# A nanobody against a polysaccharide biosynthesis enzyme

The target is an enzyme from Eubacteriales involved in making extracellular polysaccharides, and the sequence here may be just one of its domains. The site is mostly helical, bordered by a strand and a loop, and mixes charged, polar and hydrophobic side chains.

Target sequence: MLTVIHTFNGPDADRILGEIRTGIQSVEDIQGFKFASVNKQENTKDIMLFSKWENRSAYENWADTVGENKAFKQATPQMFEVLEEKY

Starting nanobody (VHH, 120 residues): QVQLVESGGGLVQAGGSLRLSCAASGFTSSDIEINWFRRAPGKEREFVAAIILISGSTFYTDSVQGRFTISRDHAKNTVSLQMNSLRPEDTAVYYCAALDLSSPRFKYYWGQGTRVTVSA

A model of the two together, with the target as the first chain:
Amino acid sequence: MLTVIHTFNGPDADRILGEIRTGIQSVEDIQGFKFASVNKQENTKDIMLFSKWENRSAYENWADTVGENKAFKQATPQMFEVLEEKY
Amino acid sequence: QVQLVESGGGLVQAGGSLRLSCAASGFTSSDIEINWFRRAPGKEREFVAAIILISGSTFYTDSVQGRFTISRDHAKNTVSLQMNSLRPEDTAVYYCAALDLSSPRFKYYWGQGTRVTVSA
Repeated sequence: MLTVIHTFNGPDADRILGEIRTGIQSVEDIQGFKFASVNKQENTKDIMLFSKWENRSAYENWADTVGENKAFKQATPQMFEVLEEKY
Repeated sequence: QVQLVESGGGLVQAGGSLRLSCAASGFTSSDIEINWFRRAPGKEREFVAAIILISGSTFYTDSVQGRFTISRDHAKNTVSLQMNSLRPEDTAVYYCAALDLSSPRFKYYWGQGTRVTVSA
């Protein structure tokens, strides 16, 4: 299980959200996709995309589809191995 | 079952206006985001605008900011996209899409699309 965090810092939350939404519109169709949320940090314009994947291969299959997306091609994703998860 | 039906597409001259409507039904949750996406010939479908029905919060892609307005008609249970100052590059099939924000699946439900053509 892999968690990936993308952060998008900057003054133009509406522009970043449009590019993010374009890039994630079909994530449900990617084999191994589990969950995602798009989040705005309170009292800022900063955006965080949280996503959960069965494994790195599943994440990379999606990531390859957004290589030319303006938001994602400049983002450096942070990768986390899931050690424990509660629902 | 979830149903989305778009209307209002057509042919318009550059600088003109069109109003698209999306009738959305069949949702079991009130935490819904209604979106407009568009697909130009030979291009990937891209996000245009969204409204969160509970809060009324709106979001726009950069290229339509200030020209397009997404709004909700609560009485008719429809979402509209008012498109002003249209440009030839706005030519696309426009899709209404719904996202249930209470769902962990991040699944969009799509309409069939309505064609917008902007002539020079």

All structures and binding outcomes here come from prediction, and none has been measured. Numbering runs sequentially along each chain and follows no antibody scheme.

Initially, the binder's framework residues Phe37, Arg45, Phe47 and Asp62 meet the target's helix between Arg15 and Gln25. Among the binder's variable loops, CDR1 reaches target Arg21, CDR2 rests on Leu17, and CDR3 covers a patch including Ile24 and Glu28. Each trial makes two substitutions in the running best, so its outcome belongs to the pair.

## Trial 1: Phe106→Trp and Lys107→Tyr

Phe106→Trp with Lys107→Tyr is likely, relative to the starting design, very detrimental to binding. In CDR3, Phe106 lies against the target's hydrophobic Ile24, Val27 and Phe33, and Lys107 against its Glu28. The variant has no reliable predicted placement, perhaps because it adds bulk and removes a positive charge beside an acid. The starting design stays.

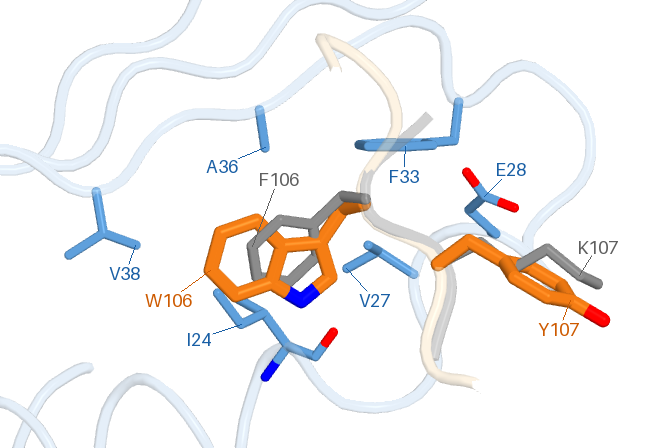
Phe106→Trp and Lys107→Tyr, with old side chains gray, new ones orange, and target residues, including Ile24, Glu28 and Phe33, blue. The close-ups each come from a single predicted structure, whose polar contacts are dashed; only those that persist from model to model count as bonds in the text.

## Trial 2: Pro104→Ser and Tyr108→Asn

Pro104→Ser with Tyr108→Asn is predicted to render the binder far less sticky. The original CDR3 residues touch target Phe35 and Gln25, respectively, and without them no convincing complex forms. Serine may loosen the loop, while asparagine lacks a ring's packing surface. Neither is kept.

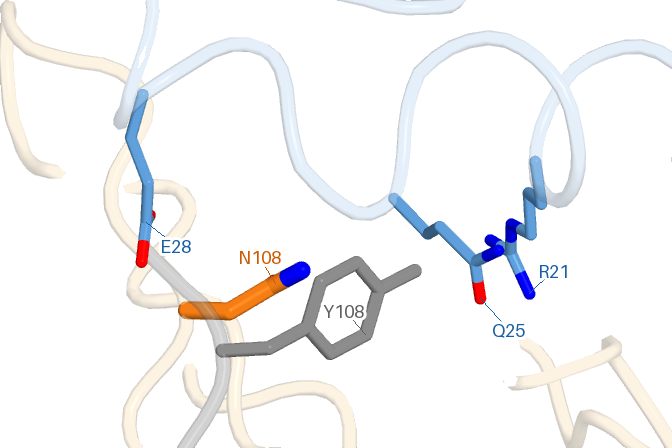
Tyr108→Asn beside target Arg21, Gln25 and Glu28.

## Trial 3: Arg105→Gln and Phe106→Asp

The binder bearing Arg105→Gln and Phe106→Asp is expected to stick far worse than the running best. Arg105 only grazes target Glu28, but Phe106 occupies a hydrophobic patch, where burying a carboxylate would probably be costly. The variant cannot be placed reliably and is dropped.

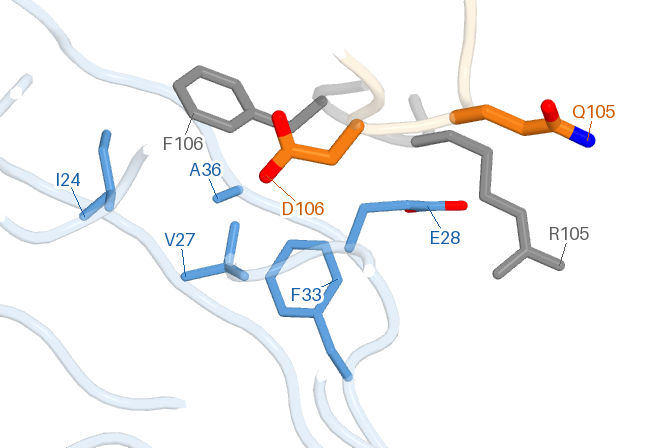
Arg105→Gln and Phe106→Asp overlaid on the earlier pose, near target Ile24, Val27 and Glu28.

## Trial 4: Asn35→Gln and Lys107→Thr

Asn35→Gln with Lys107→Thr is likely to harm binding greatly. Asn35 in CDR1 brushes target Arg21, which a longer amide might crowd, and threonine may fall short of target Glu28. No dependable pose emerges to check either idea, and both substitutions are discarded.

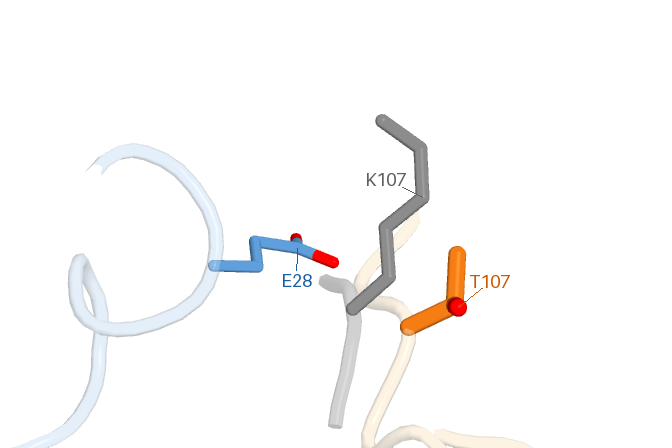
Lys107→Thr with target Glu28.

## Trial 5: Glu33→Asp and Ile52→Arg

Glu33→Asp with Ile52→Arg makes the modelled binder far stickier. Asp33 in CDR1 preserves the salt bridge to target Arg21 and now also packs against it. The binder's Asn35 gains a hydrogen bond to that arginine, its Phe37 packs there too, and its Phe59 reaches target Asp14.

The shorter acid may let Arg21 settle closer. Position 52 in CDR2 makes no steady contact before or after, so its contribution is unclear. Both substitutions carry forward.

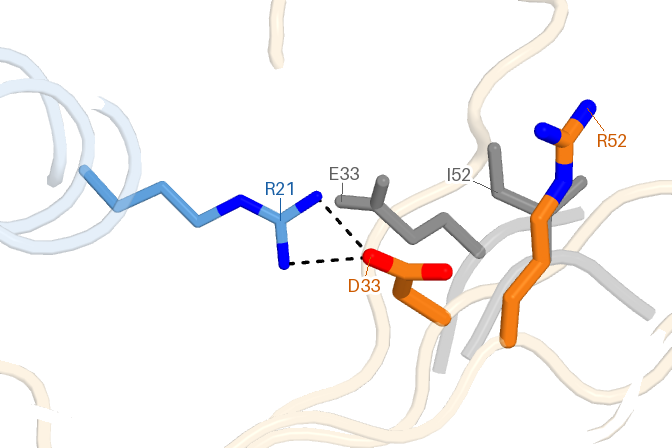
Glu33→Asp and Ile52→Arg with target Arg21.

## Trial 6: Phe106→Ile and Lys107→Ser

The binder bearing Phe106→Ile and Lys107→Ser is predicted to stick far worse. In the running best, Phe106 spans target Ile24, Ala36, Ser37 and Val38, while Lys107 still meets target Glu28. The smaller replacements may reach neither surface. They yield no trustworthy complex and are dropped.

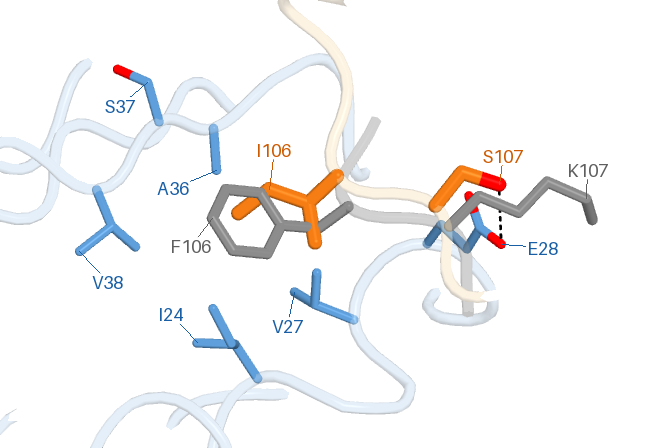
Phe106→Ile and Lys107→Ser near target Ile24, Glu28 and Val38.

## Trial 7: Arg105→Pro and Lys107→Gly

Arg105→Pro with Lys107→Gly is likely very detrimental to binding. Proline cannot replace Arg105's hydrogen bond to the backbone of target Lys34, and glycine has no side chain to offer target Glu28. Both could also reshape CDR3. The variant's placement is uncertain, and the running best stands.

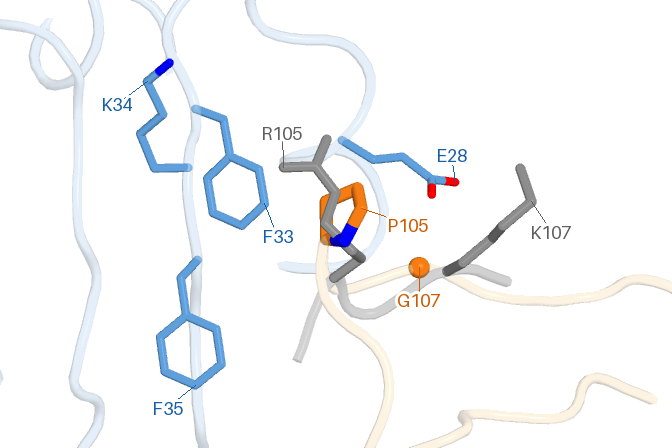
Arg105→Pro and Lys107→Gly near target Glu28 and Lys34.

## Trial 8: Leu101→Phe and Tyr108→Phe

Leu101→Phe with Tyr108→Phe is predicted to render the binder stickier. Tyr108 packs against target Gln25, whereas Phe108 covers both Gln25 and Arg21. Losing the hydroxyl may let the ring sit closer to the arginine. Position 101, also in CDR3, only skims target Arg21 either way.

Both substitutions are kept, although binder Pro104 loses its packing on target Phe35 and its backbone hydrogen bond with Ala36, and binder Phe106 leaves target Ser37.

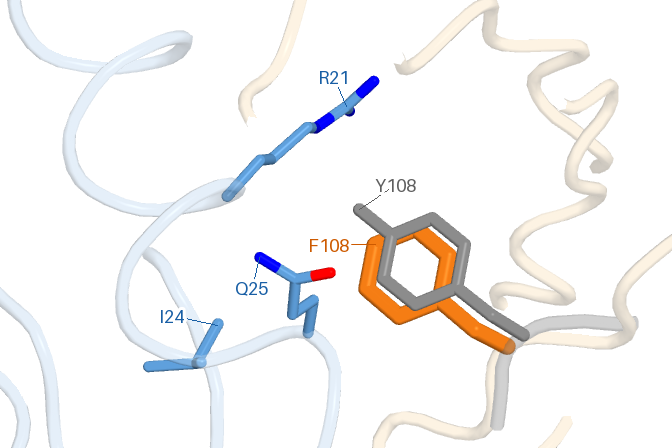
Tyr108→Phe beside target Arg21, Ile24 and Gln25.

## Trial 9: Leu99→Glu and Phe108→Gln

The binder bearing Leu99→Glu and Phe108→Gln is expected to stick far worse. Leu99 in CDR3 lightly touches target Arg21, so an acid there might seem attractive. Any benefit may be outweighed by the cost of burying it, or of losing the ring over target Arg21 and Gln25. No reliable pose results, and neither is retained.

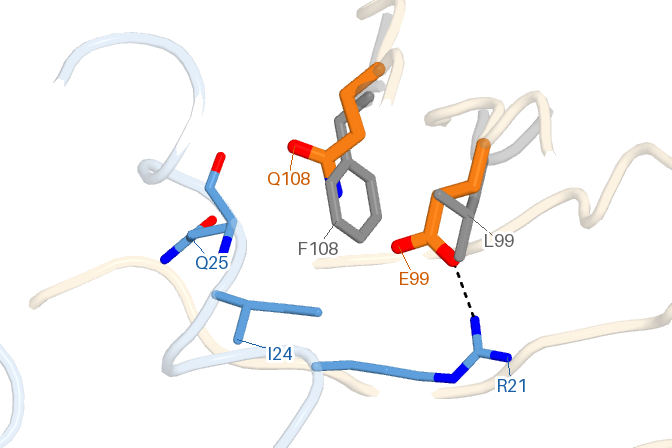
Leu99→Glu and Phe108→Gln with target Arg21, Ile24 and Gln25.

## Trial 10: Pro104→Met and Phe106→Tyr

Pro104→Met with Phe106→Tyr is likely, relative to the running best, beneficial for binding. Tyr106 retains packing against target Ile24 and Val38, gives up Ala36, and adds a backbone hydrogen bond to Glu28, suggesting a better-seated loop. Met104, like the proline it replaces, hardly meets the target's strand. Both carry forward.

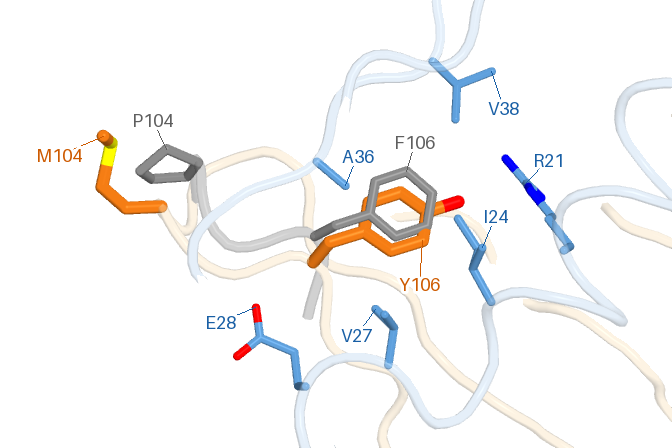
Pro104→Met and Phe106→Tyr with target Ile24, Glu28, Ala36 and Val38.

## Trial 11: Tyr106→Phe and Phe108→Tyr

Tyr106→Phe with Phe108→Tyr leaves the modelled binder far less sticky. Position 106 trades target Val38 for Ala36 and loses the hydrogen bond to Glu28. Position 108 keeps target Gln25 but loses Arg21. Which ring carries the hydroxyl appears to matter, and the swap is discarded.

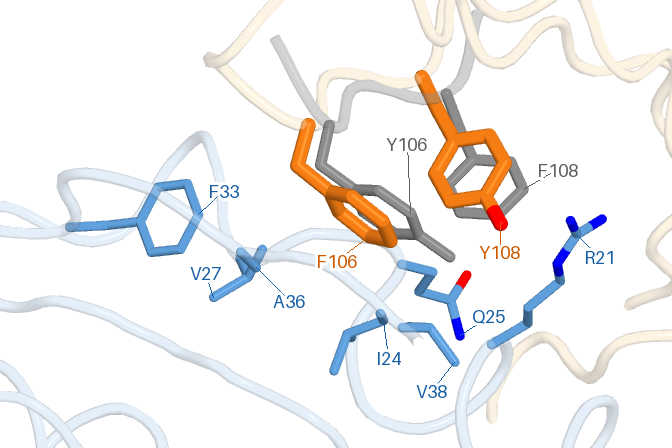
Tyr106→Phe and Phe108→Tyr near target Arg21, Ile24, Gln25 and Ala36.

## Trial 12: Asp33→Glu and Phe108→Trp

The binder bearing Asp33→Glu and Phe108→Trp is predicted to stick far worse. Both positions contact target Arg21, and both substitutions preserve the chemical class while adding size, so crowding is plausible. The variant finds no convincing placement and is dropped.

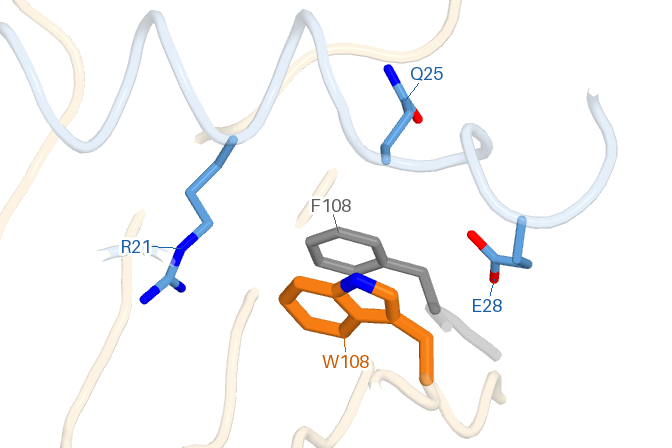
Phe108→Trp beside target Arg21, Gln25 and Glu28.

## Trial 13: Asp33→Asn and Phe101→Leu

Asp33→Asn with Phe101→Leu is likely to weaken binding greatly. Asparagine matches aspartate's size but cannot form its salt bridge with target Arg21. That loss is the readier explanation, since Phe101 scarcely touches the target, though its ring could support CDR3. No dependable complex emerges, and neither is kept.

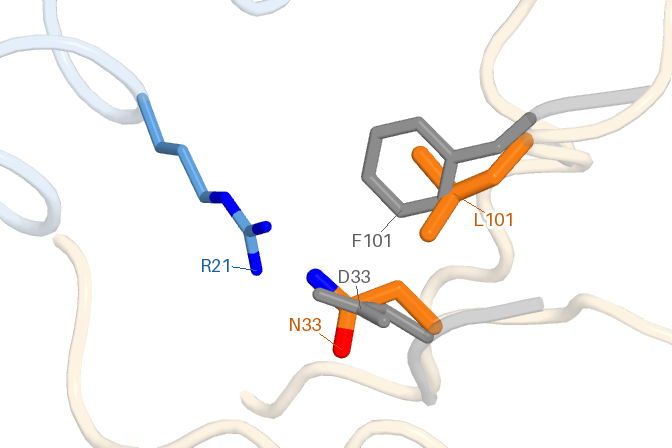
Asp33→Asn and Phe101→Leu overlaid on the earlier pose, with target Arg21.

## Trial 14: Phe59→Met and Leu99→Tyr

Phe59→Met with Leu99→Tyr is computed to make the binder far less sticky. Met59 in CDR2 keeps the ring's contacts with target Asp14, Leu17 and Arg21, while Tyr99 loses leucine's faint touch on Arg21. Binder Asp33 stops packing against that arginine, and binder Tyr106 shifts from target Val38 to Val27. These modest changes only partly explain so large a drop. The running best stands.

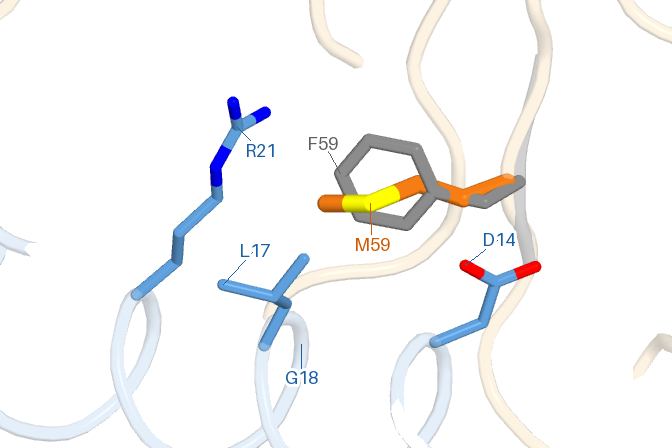
Phe59→Met with target Asp14, Leu17, Gly18 and Arg21.

## Trial 15: Asp33→Glu and Tyr106→Phe

The binder bearing Asp33→Glu and Tyr106→Phe is expected to stick far worse. Glu33 keeps the salt bridge to target Arg21 but loses the packing, hinting that charge alone is insufficient. Phe106 lies on target Ile24 and Val27, without the Val38 contact or the Glu28 hydrogen bond. Binder Arg105 also stops packing against target Glu28. Both substitutions are dropped.

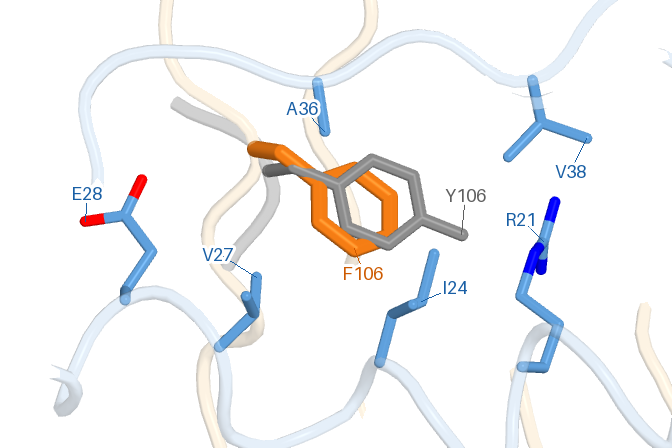
Tyr106→Phe near target Ile24, Val27, Glu28 and Val38.

## Trial 16: Asp33→Glu and Phe108→Tyr

Asp33→Glu with Phe108→Tyr is likely very detrimental to binding. Both positions stop packing against target Arg21, and binder Tyr106 loses target Val38. The salt bridge survives, Tyr108 hydrogen-bonds to target Arg21, and binder Met104 settles against target Phe35, but these apparently cannot compensate. Neither substitution is kept.

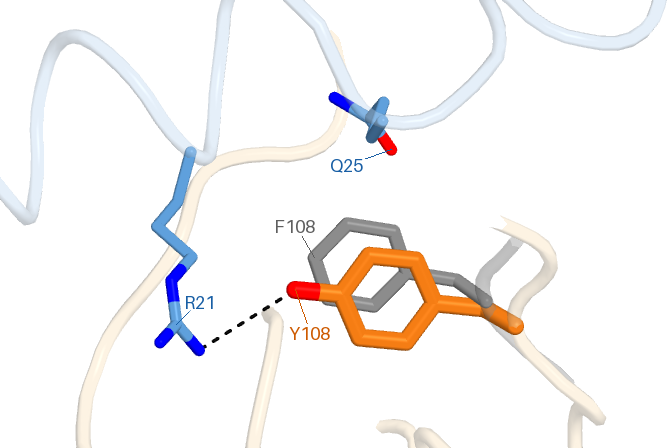
Phe108→Tyr beside target Arg21 and Gln25.

## The final design

The overall best comes from trial 10 and is predicted to bind far better than the start, with a confidently modelled interface. It carries Glu33→Asp, Ile52→Arg, Leu101→Phe, Pro104→Met, Phe106→Tyr and Tyr108→Phe.

Final sequence: QVQLVESGGGLVQAGGSLRLSCAASGFTSSDIDINWFRRAPGKEREFVAAIRLISGSTFYTDSVQGRFTISRDHAKNTVSLQMNSLRPEDTAVYYCAALDFSSMRYKFYWGQGTRVTVSA

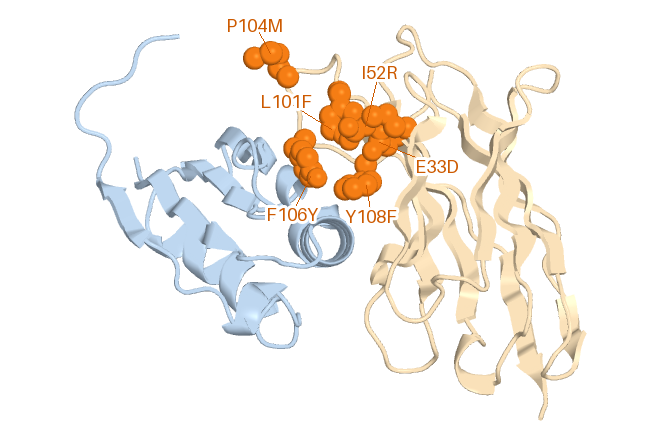
The final complex, with the target pale blue, the binder pale orange, and side chains that differ from the start as orange spheres.

## What this target wants

The predictions favor a close fit around target Arg21. The binder supplies a short acid at 33, a hydrogen bond from Asn35, and phenylalanine rings at 37, 47, 59 and 108. Its framework also holds target Gln25 through Phe37, Arg45 and Trp110, and pairs Asp62 with target Arg15, although those binder positions are never varied.

In CDR3, the predictions favor tyrosine at 106 against target Ile24 and Val38, flanked by long, positive side chains at 105 and 107 that meet target Glu28. Binder Arg52, Phe101 and Met104 have less certain value, and Arg52 even puts a like charge near target Arg21.

With the caution that every substitution is tested in a pair, the predictions argue against lengthening or neutralizing the binder's Asp33, removing or enlarging its rings at 106 and 108, moving the hydroxyl from 106 to 108, and giving up Lys107.